# A minibinder at the helix and loop surface of an Aeromonas DUF2384 protein

The target was a DUF2384 domain-containing protein from Aeromonas, or possibly one domain of it. Its site combined helical surfaces, a tryptophan-bearing loop and the C-terminal tail.

Target sequence: MPCDPLGAHQWIVAGVAPDIVYRLAELMKTDVGTVCQWADIGQSTLARKLRIAAPLSISQGARVYGVAQALDAALVFHRNDTVKTLSWLNRTAWGLGGVAPAKLLATPMGVQAVVDLVGRIRHGVCL

Starting minibinder, 64 residues: MSELKRRVLRRIFRYYREFSGDPRAEALFMFAIDRVEWADSEEDVRRGGREAEELAARLRRARQ

The two are predicted to dock like this:
Amino acid sequence: MPCDPLGAHQWIVAGVAPDIVYRLAELMKTDVGTVCQWADIGQSTLARKLRIAAPLSISQGARVYGVAQALDAALVFHRNDTVKTLSWLNRTAWGLGGVAPAKLLATPMGVQAVVDLVGRIRHGVCL
Amino acid sequence: MSELKRRVLRRIFRYYREFSGDPRAEALFMFAIDRVEWADSEEDVRRGGREAEELAARLRRARQ
């Protein structure tokens, strides 16, 4: 997955393969339903797109990209410890106004808030 | 470790309350709480505590 905004745009509009959702679940050692909840994608919709080999919509692909961004930031923060990362994603954070990071992943603004939180608590620059 | 972390967090919460009503200060101490809560070592916990103390000192001077 591209890290730069233009590359991400091109990757999304080219049509994201729905198997990415299963790859993210495997990466996090969690179930597909959890990733679907993060990205706000219906599991039945995902299963249908897999069956007919159809790409995710542009909006679905963008949401999956955002989830992947947040997961990458969280994994880096927790040194690739998936158990600790999942625990962190599901616990309310003071820097997110008492909302768990996992609840913010379906919008680009929520993804940005999670990525920004990780940056602030890793580096301590704003302290 | 858990005793040190708890003690440092209590101190940061006191700073958070001291600057209650200042949304920017509140946000900064909320980040400081998250940073210490998820710190991996005693050194990182102590560093988070020192950073919060320095922030509180800076904010007090700005009020004068």

In the starting model, the binder's second helix lay across the target loop from Arg91 to Gly95 and the target helix carrying Leu117, Arg120 and Ile121. Its first helix reached target Trp94, and its third met target Leu127. All structures and binding outcomes here were computed, not measured. Each design was built on and compared with the best so far, called the current lead.

## The charged edge and the second helix

The first design changed aspartate 40 to glutamate and glutamate 51 to glutamine, and its predicted binding was weaker than that of the starting sequence. Binder Asp40 had formed a salt bridge with target Lys84, while binder Glu51 had only grazed the target's tail. The variant could not be placed reliably, and the cost of lengthening one acid could not be separated from that of neutralizing the other.

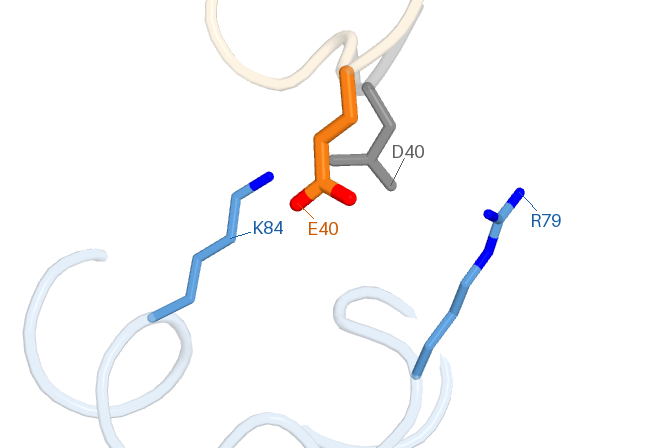
Aspartate 40 to glutamate, laid onto the earlier pose near target Arg79 and Lys84, with the old side chain gray, the new one orange and target residues blue. These views use one predicted model apiece and draw its polar contacts as dashes; some don't hold up in repeat predictions, and the text doesn't count them.

Modeling suggested that changing glutamate 37 to aspartate cost affinity. Binder Glu37 had paired with target Arg91, and the variant had no dependable pose. Since aspartate keeps the charge but is one methylene shorter, reach may have mattered.

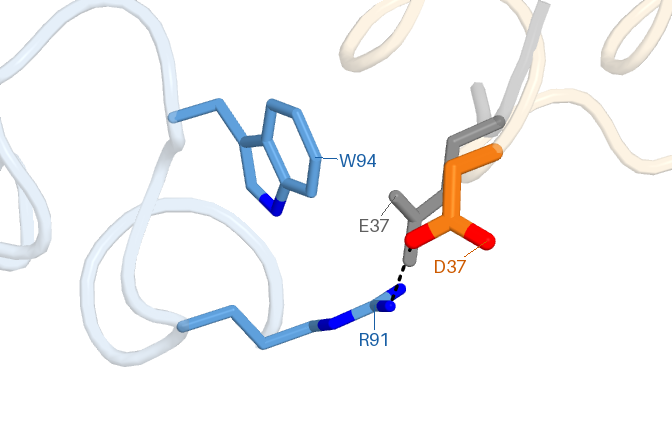
Glutamate 37 to aspartate, with target Arg91 and Trp94.

With leucine 28 changed to phenylalanine and arginine 35 to methionine, computed binding moved downward. Binder Leu28 had rested against target Leu127, and binder Arg35 had hydrogen bonded to the backbone of target Ile121 and Arg122. Methionine cannot donate such bonds, but with paired substitutions and an uncertain pose, that was only one possible cause.

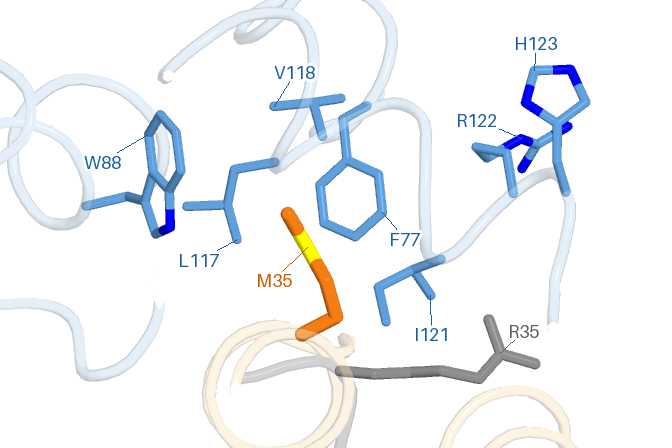
Arginine 35 to methionine, with target residues including Ile121 and Arg122.

Changing aspartate 34 to threonine was expected to loosen the binder's hold. Binder Asp34 had nestled against target Ala93, Trp94 and Leu117, hydrogen bonding to the backbone of Trp94 and Gly95. A carboxylate suits exposed loop amides, and neutral, branched threonine probably could not replace it. No convincing pose emerged.

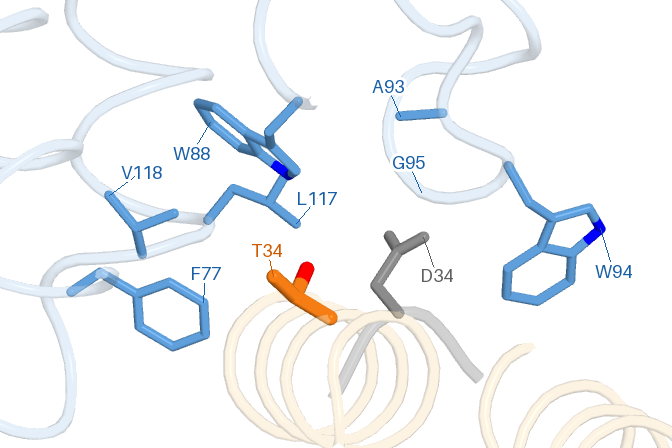
Aspartate 34 to threonine, with target residues including Ala93, Trp94 and Gly95.

According to the model, changing isoleucine 33 to leucine probably raised affinity, and this design became the current lead. Both side chains leaned on target Trp94, so the contacts did not explain the gain. Leucine's greater preference for helices may have contributed.

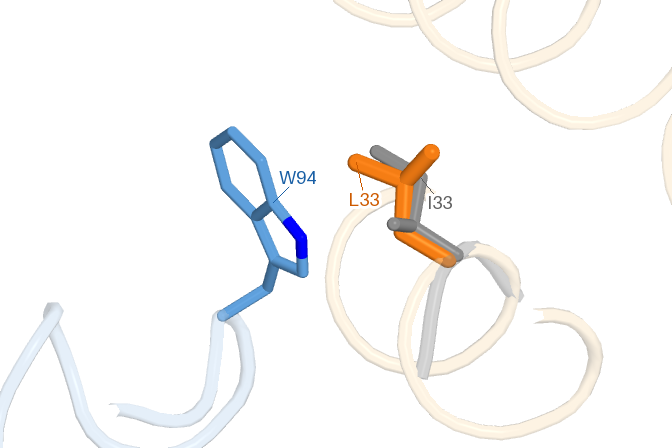
Isoleucine 33 to leucine, beside target Trp94.

Carrying alanine 32 to glutamate and aspartate 40 to tyrosine, the binder was predicted to bind far worse than the current lead. Binder Ala32 had just brushed target Val125, so the pair put a charge near a hydrophobic residue while removing the acid that paired with target Lys84. Either could have hurt, and the model settled on no clear arrangement.

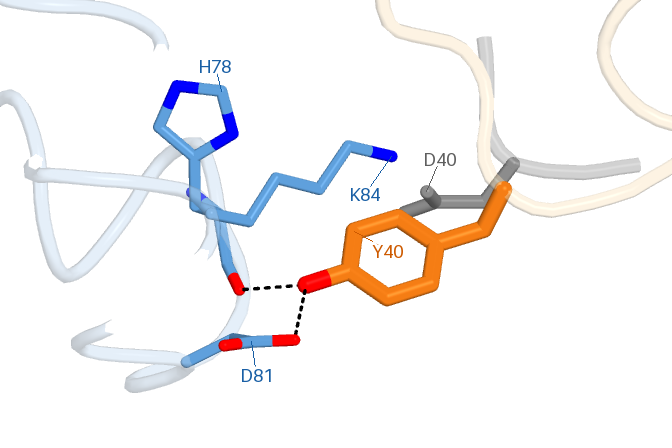
Aspartate 40 to tyrosine, with target His78, Asp81 and Lys84.

For the design changing aspartate 34 to asparagine and tryptophan 38 to alanine, modelled binding was far weaker. Binder Trp38 had spread its indole over target Phe77, Lys84, Ser87, Trp88 and Arg91, a surface that a methyl group cannot cover. The charge facing the target loop disappeared too, however, and no trustworthy pose remained to interpret.

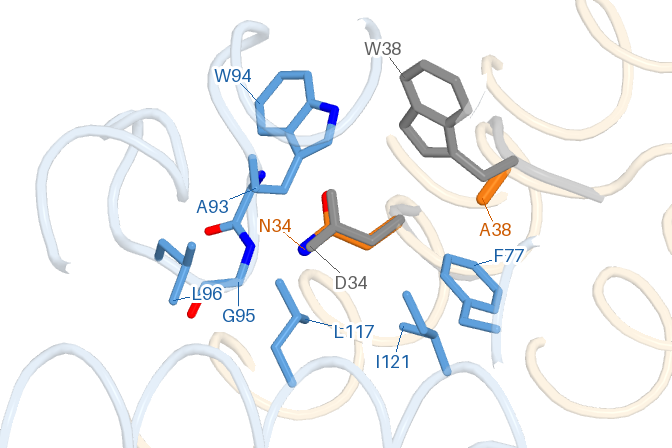
Aspartate 34 to asparagine and tryptophan 38 to alanine, laid onto the earlier pose, with target residues including Phe77, Trp94 and Gly95.

## The target's tail and the surface around Gly95

Modeling suggested a large loss of affinity upon changing arginine 58 to tyrosine. Binder Arg58, on the third helix, had lain against Leu127, the target's last residue. A flexible cation may suit that chain end better than a rigid ring, but the variant's placement was too uncertain to tell.

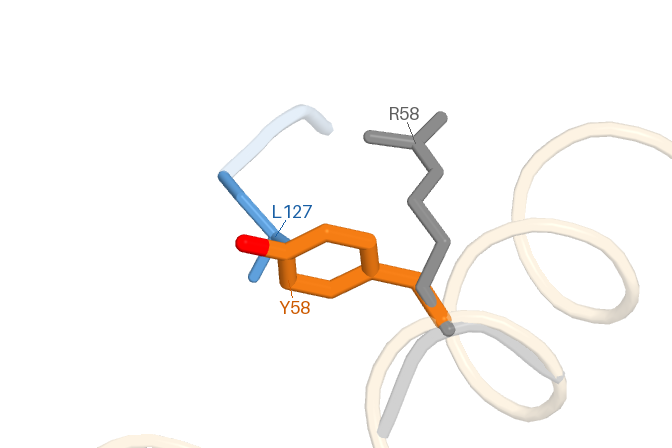
Arginine 58 to tyrosine, laid onto the earlier pose beside target Leu127.

After methionine 30 was changed to glycine, predicted binding rose, and the substitution joined Leu33 in the current lead. Binder Met30 had pressed against target Trp94, whereas glycine only skimmed Trp94 and Gly95. Binder Arg35 also regained a hydrogen bond to the backbone of target Arg122. Glycine usually destabilizes a helix, so removing bulk may have compensated by letting the helix seat better against the loop.

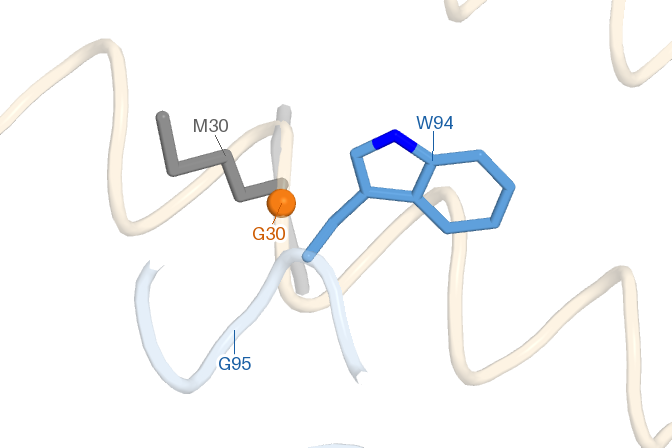
Methionine 30 to glycine, with target Trp94 and Gly95.

With phenylalanine 31 changed to leucine and leucine 55 to phenylalanine, the binder's hold was expected to loosen sharply. Binder Phe31 had spanned target Gly95, Leu117 and Arg120. Leucine instead met Arg120, Ile121 and Val125, giving up the loop. Binder position 55 lost its faint touch on target Val125, and binder Arg35 lost its bond to target Arg122. The ring at 31 may have bridged loop and helix, although its removal was not tested alone.

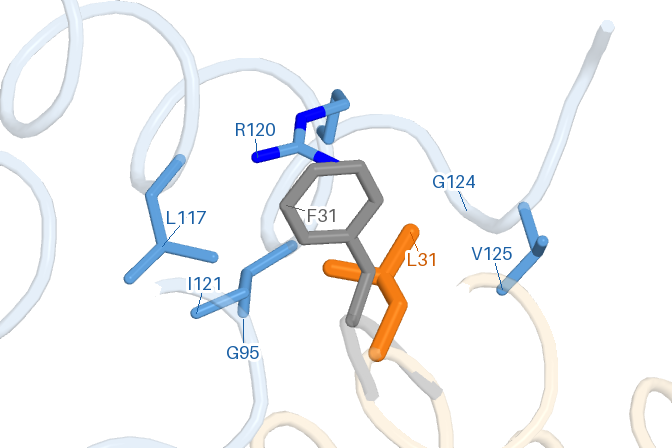
Phenylalanine 31 to leucine, with target residues including Gly95, Leu117, Arg120 and Val125.

Per the model, changing aspartate 34 to asparagine by itself probably lowered affinity a great deal. Asparagine is nearly the same size but trades a charged oxygen for a hydrogen bond donor, and the variant found no reliable pose. This suggested that the backbone of target Trp94 and Gly95 favored the carboxylate itself. It also meant that the earlier pairing with alanine 38 said little about binder Trp38.

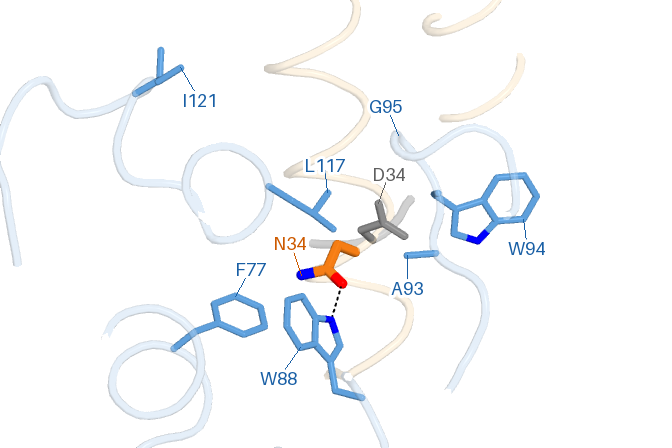
Aspartate 34 to asparagine, with target residues including Trp94, Gly95 and Leu117.

Carrying arginine 24 to glutamine and alanine 27 to glutamine, the binder was predicted to bind better, and both substitutions entered the current lead. Binder position 24 gave up a marginal contact with target Leu127. Binder Gln27 hydrogen bonded to the backbone of target Gly95, where alanine had made no lasting contact. That bond was a plausible source of the gain, though the substitutions were not separated here.

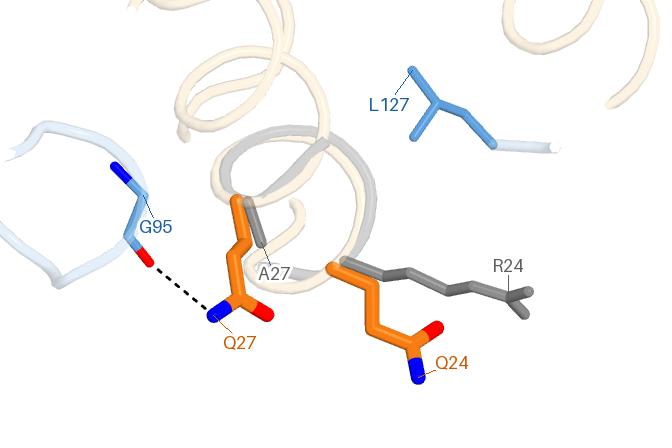
Alanine 27 to glutamine and arginine 24 to glutamine, with target Gly95 and Leu127.

The next design changed phenylalanine 13 to tryptophan and glutamine 27 to tryptophan, and its computed binding was far weaker. Binder Trp13 engaged target Trp94 more fully than phenylalanine had, but binder Tyr16 lost its packing there. Binder Trp27 lay against target Arg120 without the bond to Gly95. The added aromatic surface apparently did not repay what was lost.

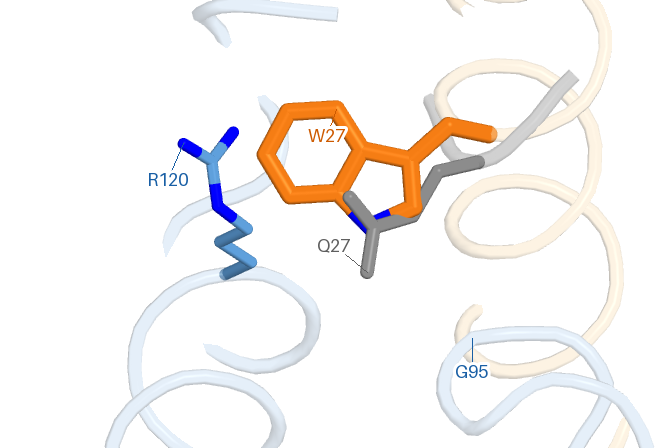
Glutamine 27 to tryptophan, with target Gly95 and Arg120.

Modeling suggested that the binder lost affinity when glutamine 27 was changed to asparagine. The shorter amide only grazed target Gly95 and no longer bonded to its backbone, supporting the idea that glutamine's length was useful.

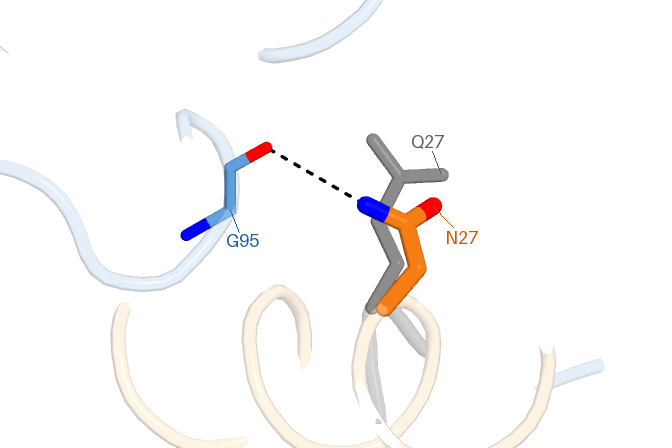
Glutamine 27 to asparagine, beside target Gly95.

After changing phenylalanine 31 to leucine and aspartate 34 to glutamate, predicted binding fell steeply. Both original binder residues had contacted target Gly95 and Leu117, and the variant could not be positioned with confidence. Keeping a hydrophobe and an acid was not enough, which suggested that shape mattered at one or both positions.

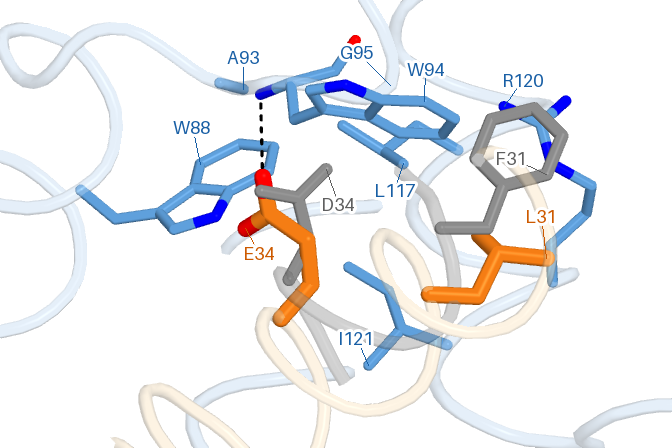
Aspartate 34 to glutamate and phenylalanine 31 to leucine, with target residues including Trp94, Gly95, Leu117 and Arg120.

## The first helix and the surroundings of target Trp94

With leucine 9 changed to lysine, the binder's hold was expected to stay about the same, and the current lead was kept. Neither side chain made a persistent target contact. Binder Tyr16 lost its packing against target Trp94 at no evident cost.

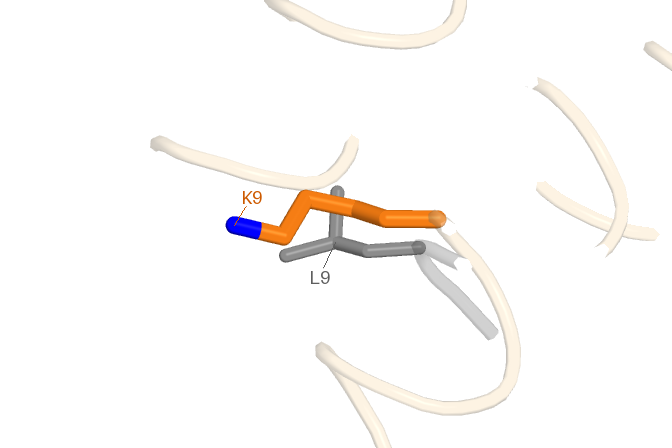
Leucine 9 to lysine, with no target residue close enough to draw.

According to the model, changing arginine 17 to aspartate probably cut affinity severely. Neither residue held a target contact, yet the pose shifted. Binder Arg35 left target Ile121 for the backbone of Asp116 and Leu117, binder Phe31 lost target Arg120, and binder Asp44 gained a salt bridge to target Arg79. The charge reversal presumably acted indirectly, perhaps through the binder's own fold.

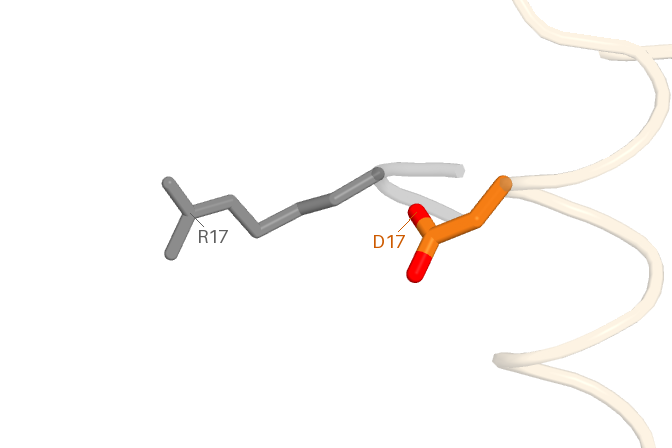
Arginine 17 to aspartate, with no target residue near enough to show.

Carrying leucine 33 to alanine and aspartate 34 to glutamate, the binder was predicted to bind far worse. Binder Ala33 still touched target Trp94. Binder Glu34 kept the backbone bond to Trp94 and gained a hydrogen bond to target Trp88, but lost the one to Gly95. The pose moved, parting binder Tyr16, Phe31 and Arg35 from target Trp94, Arg120 and Ile121, respectively, and giving the latter two other partners. The longer acid may have displaced the helix, though the smaller residue at 33 could have contributed.

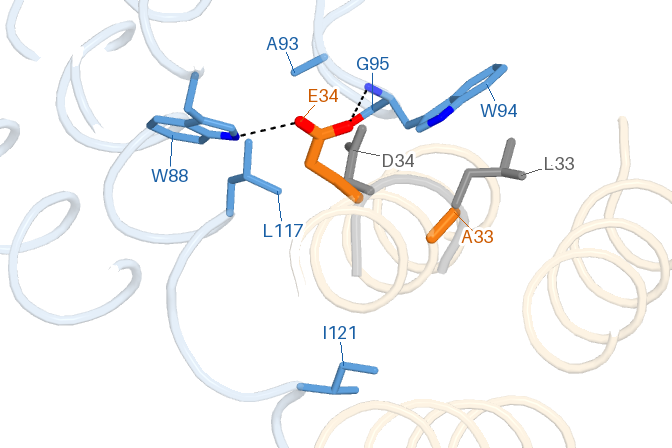
Aspartate 34 to glutamate and leucine 33 to alanine, with target residues including Trp88, Trp94 and Gly95.

For the design changing leucine 9 to lysine and tyrosine 16 to lysine, modelled binding was stronger, and both were kept. Binder Lys9 lightly touched target Trp94, while Lys16 gave up the tyrosine's packing there. Since Lys9 alone had been neutral, the gain seemed to require Lys16, by itself or in combination. The contacts did not explain why.

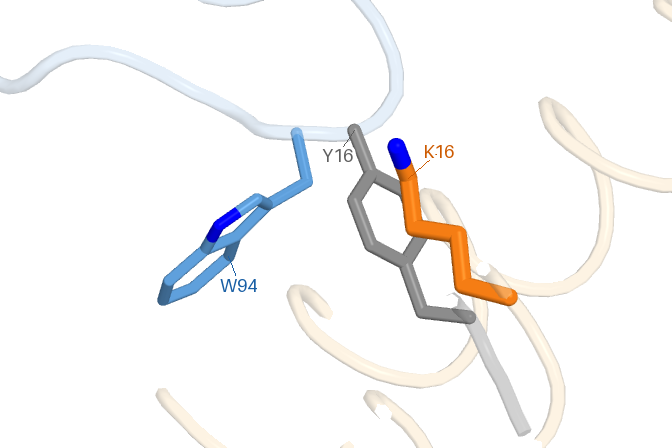
Tyrosine 16 to lysine, with target Trp94.

## The interface as a whole

That design was the best overall and was predicted to bind far better than the start, with a confidently modelled interface. It carried Lys9, Lys16, Gln24, Gln27, Gly30 and Leu33.

Final sequence: MSELKRRVKRRIFRYKREFSGDPQAEQLFGFALDRVEWADSEEDVRRGGREAEELAARLRRARQ

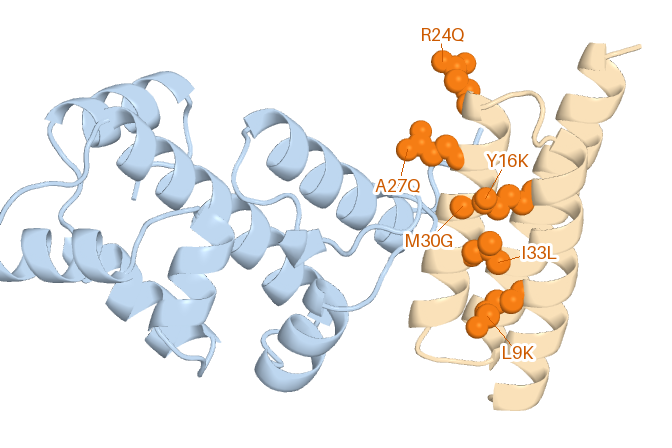
The final complex, with the target pale blue, the binder pale orange and side chains that differ from the start as orange spheres.

The predictions favored an interface carried by the binder's second helix. The clearest preference was for aspartate at 34, facing the backbone of target Trp94 and Gly95. Single substitutions also favored glutamine over asparagine at 27 and glutamate over aspartate at 37, probably for their reach to target Gly95 and Arg91. Beside target Trp94, leucine was preferred to isoleucine at 33, and glycine to methionine at 30.

The favored models also kept binder Phe31 between the target's loop and helix, Arg35 at the backbone of target Ile121, Trp38 against target Phe77 and Trp88, and Asp40 paired with target Arg79 and Lys84. At the margins, binder Phe13 met target Trp94 and binder Leu55 met target Leu127. These positions were changed only in paired substitutions, so their individual importance was less certain.

The predictions argued against neutralizing the acid at binder position 34, shortening the polar side chains at 27 and 37, and placing aspartate at 17 or tyrosine at 58. Every design that introduced a new aromatic side chain also fared worse, so the models appeared to favor well-placed polar groups around the target's Trp94 loop over added bulk.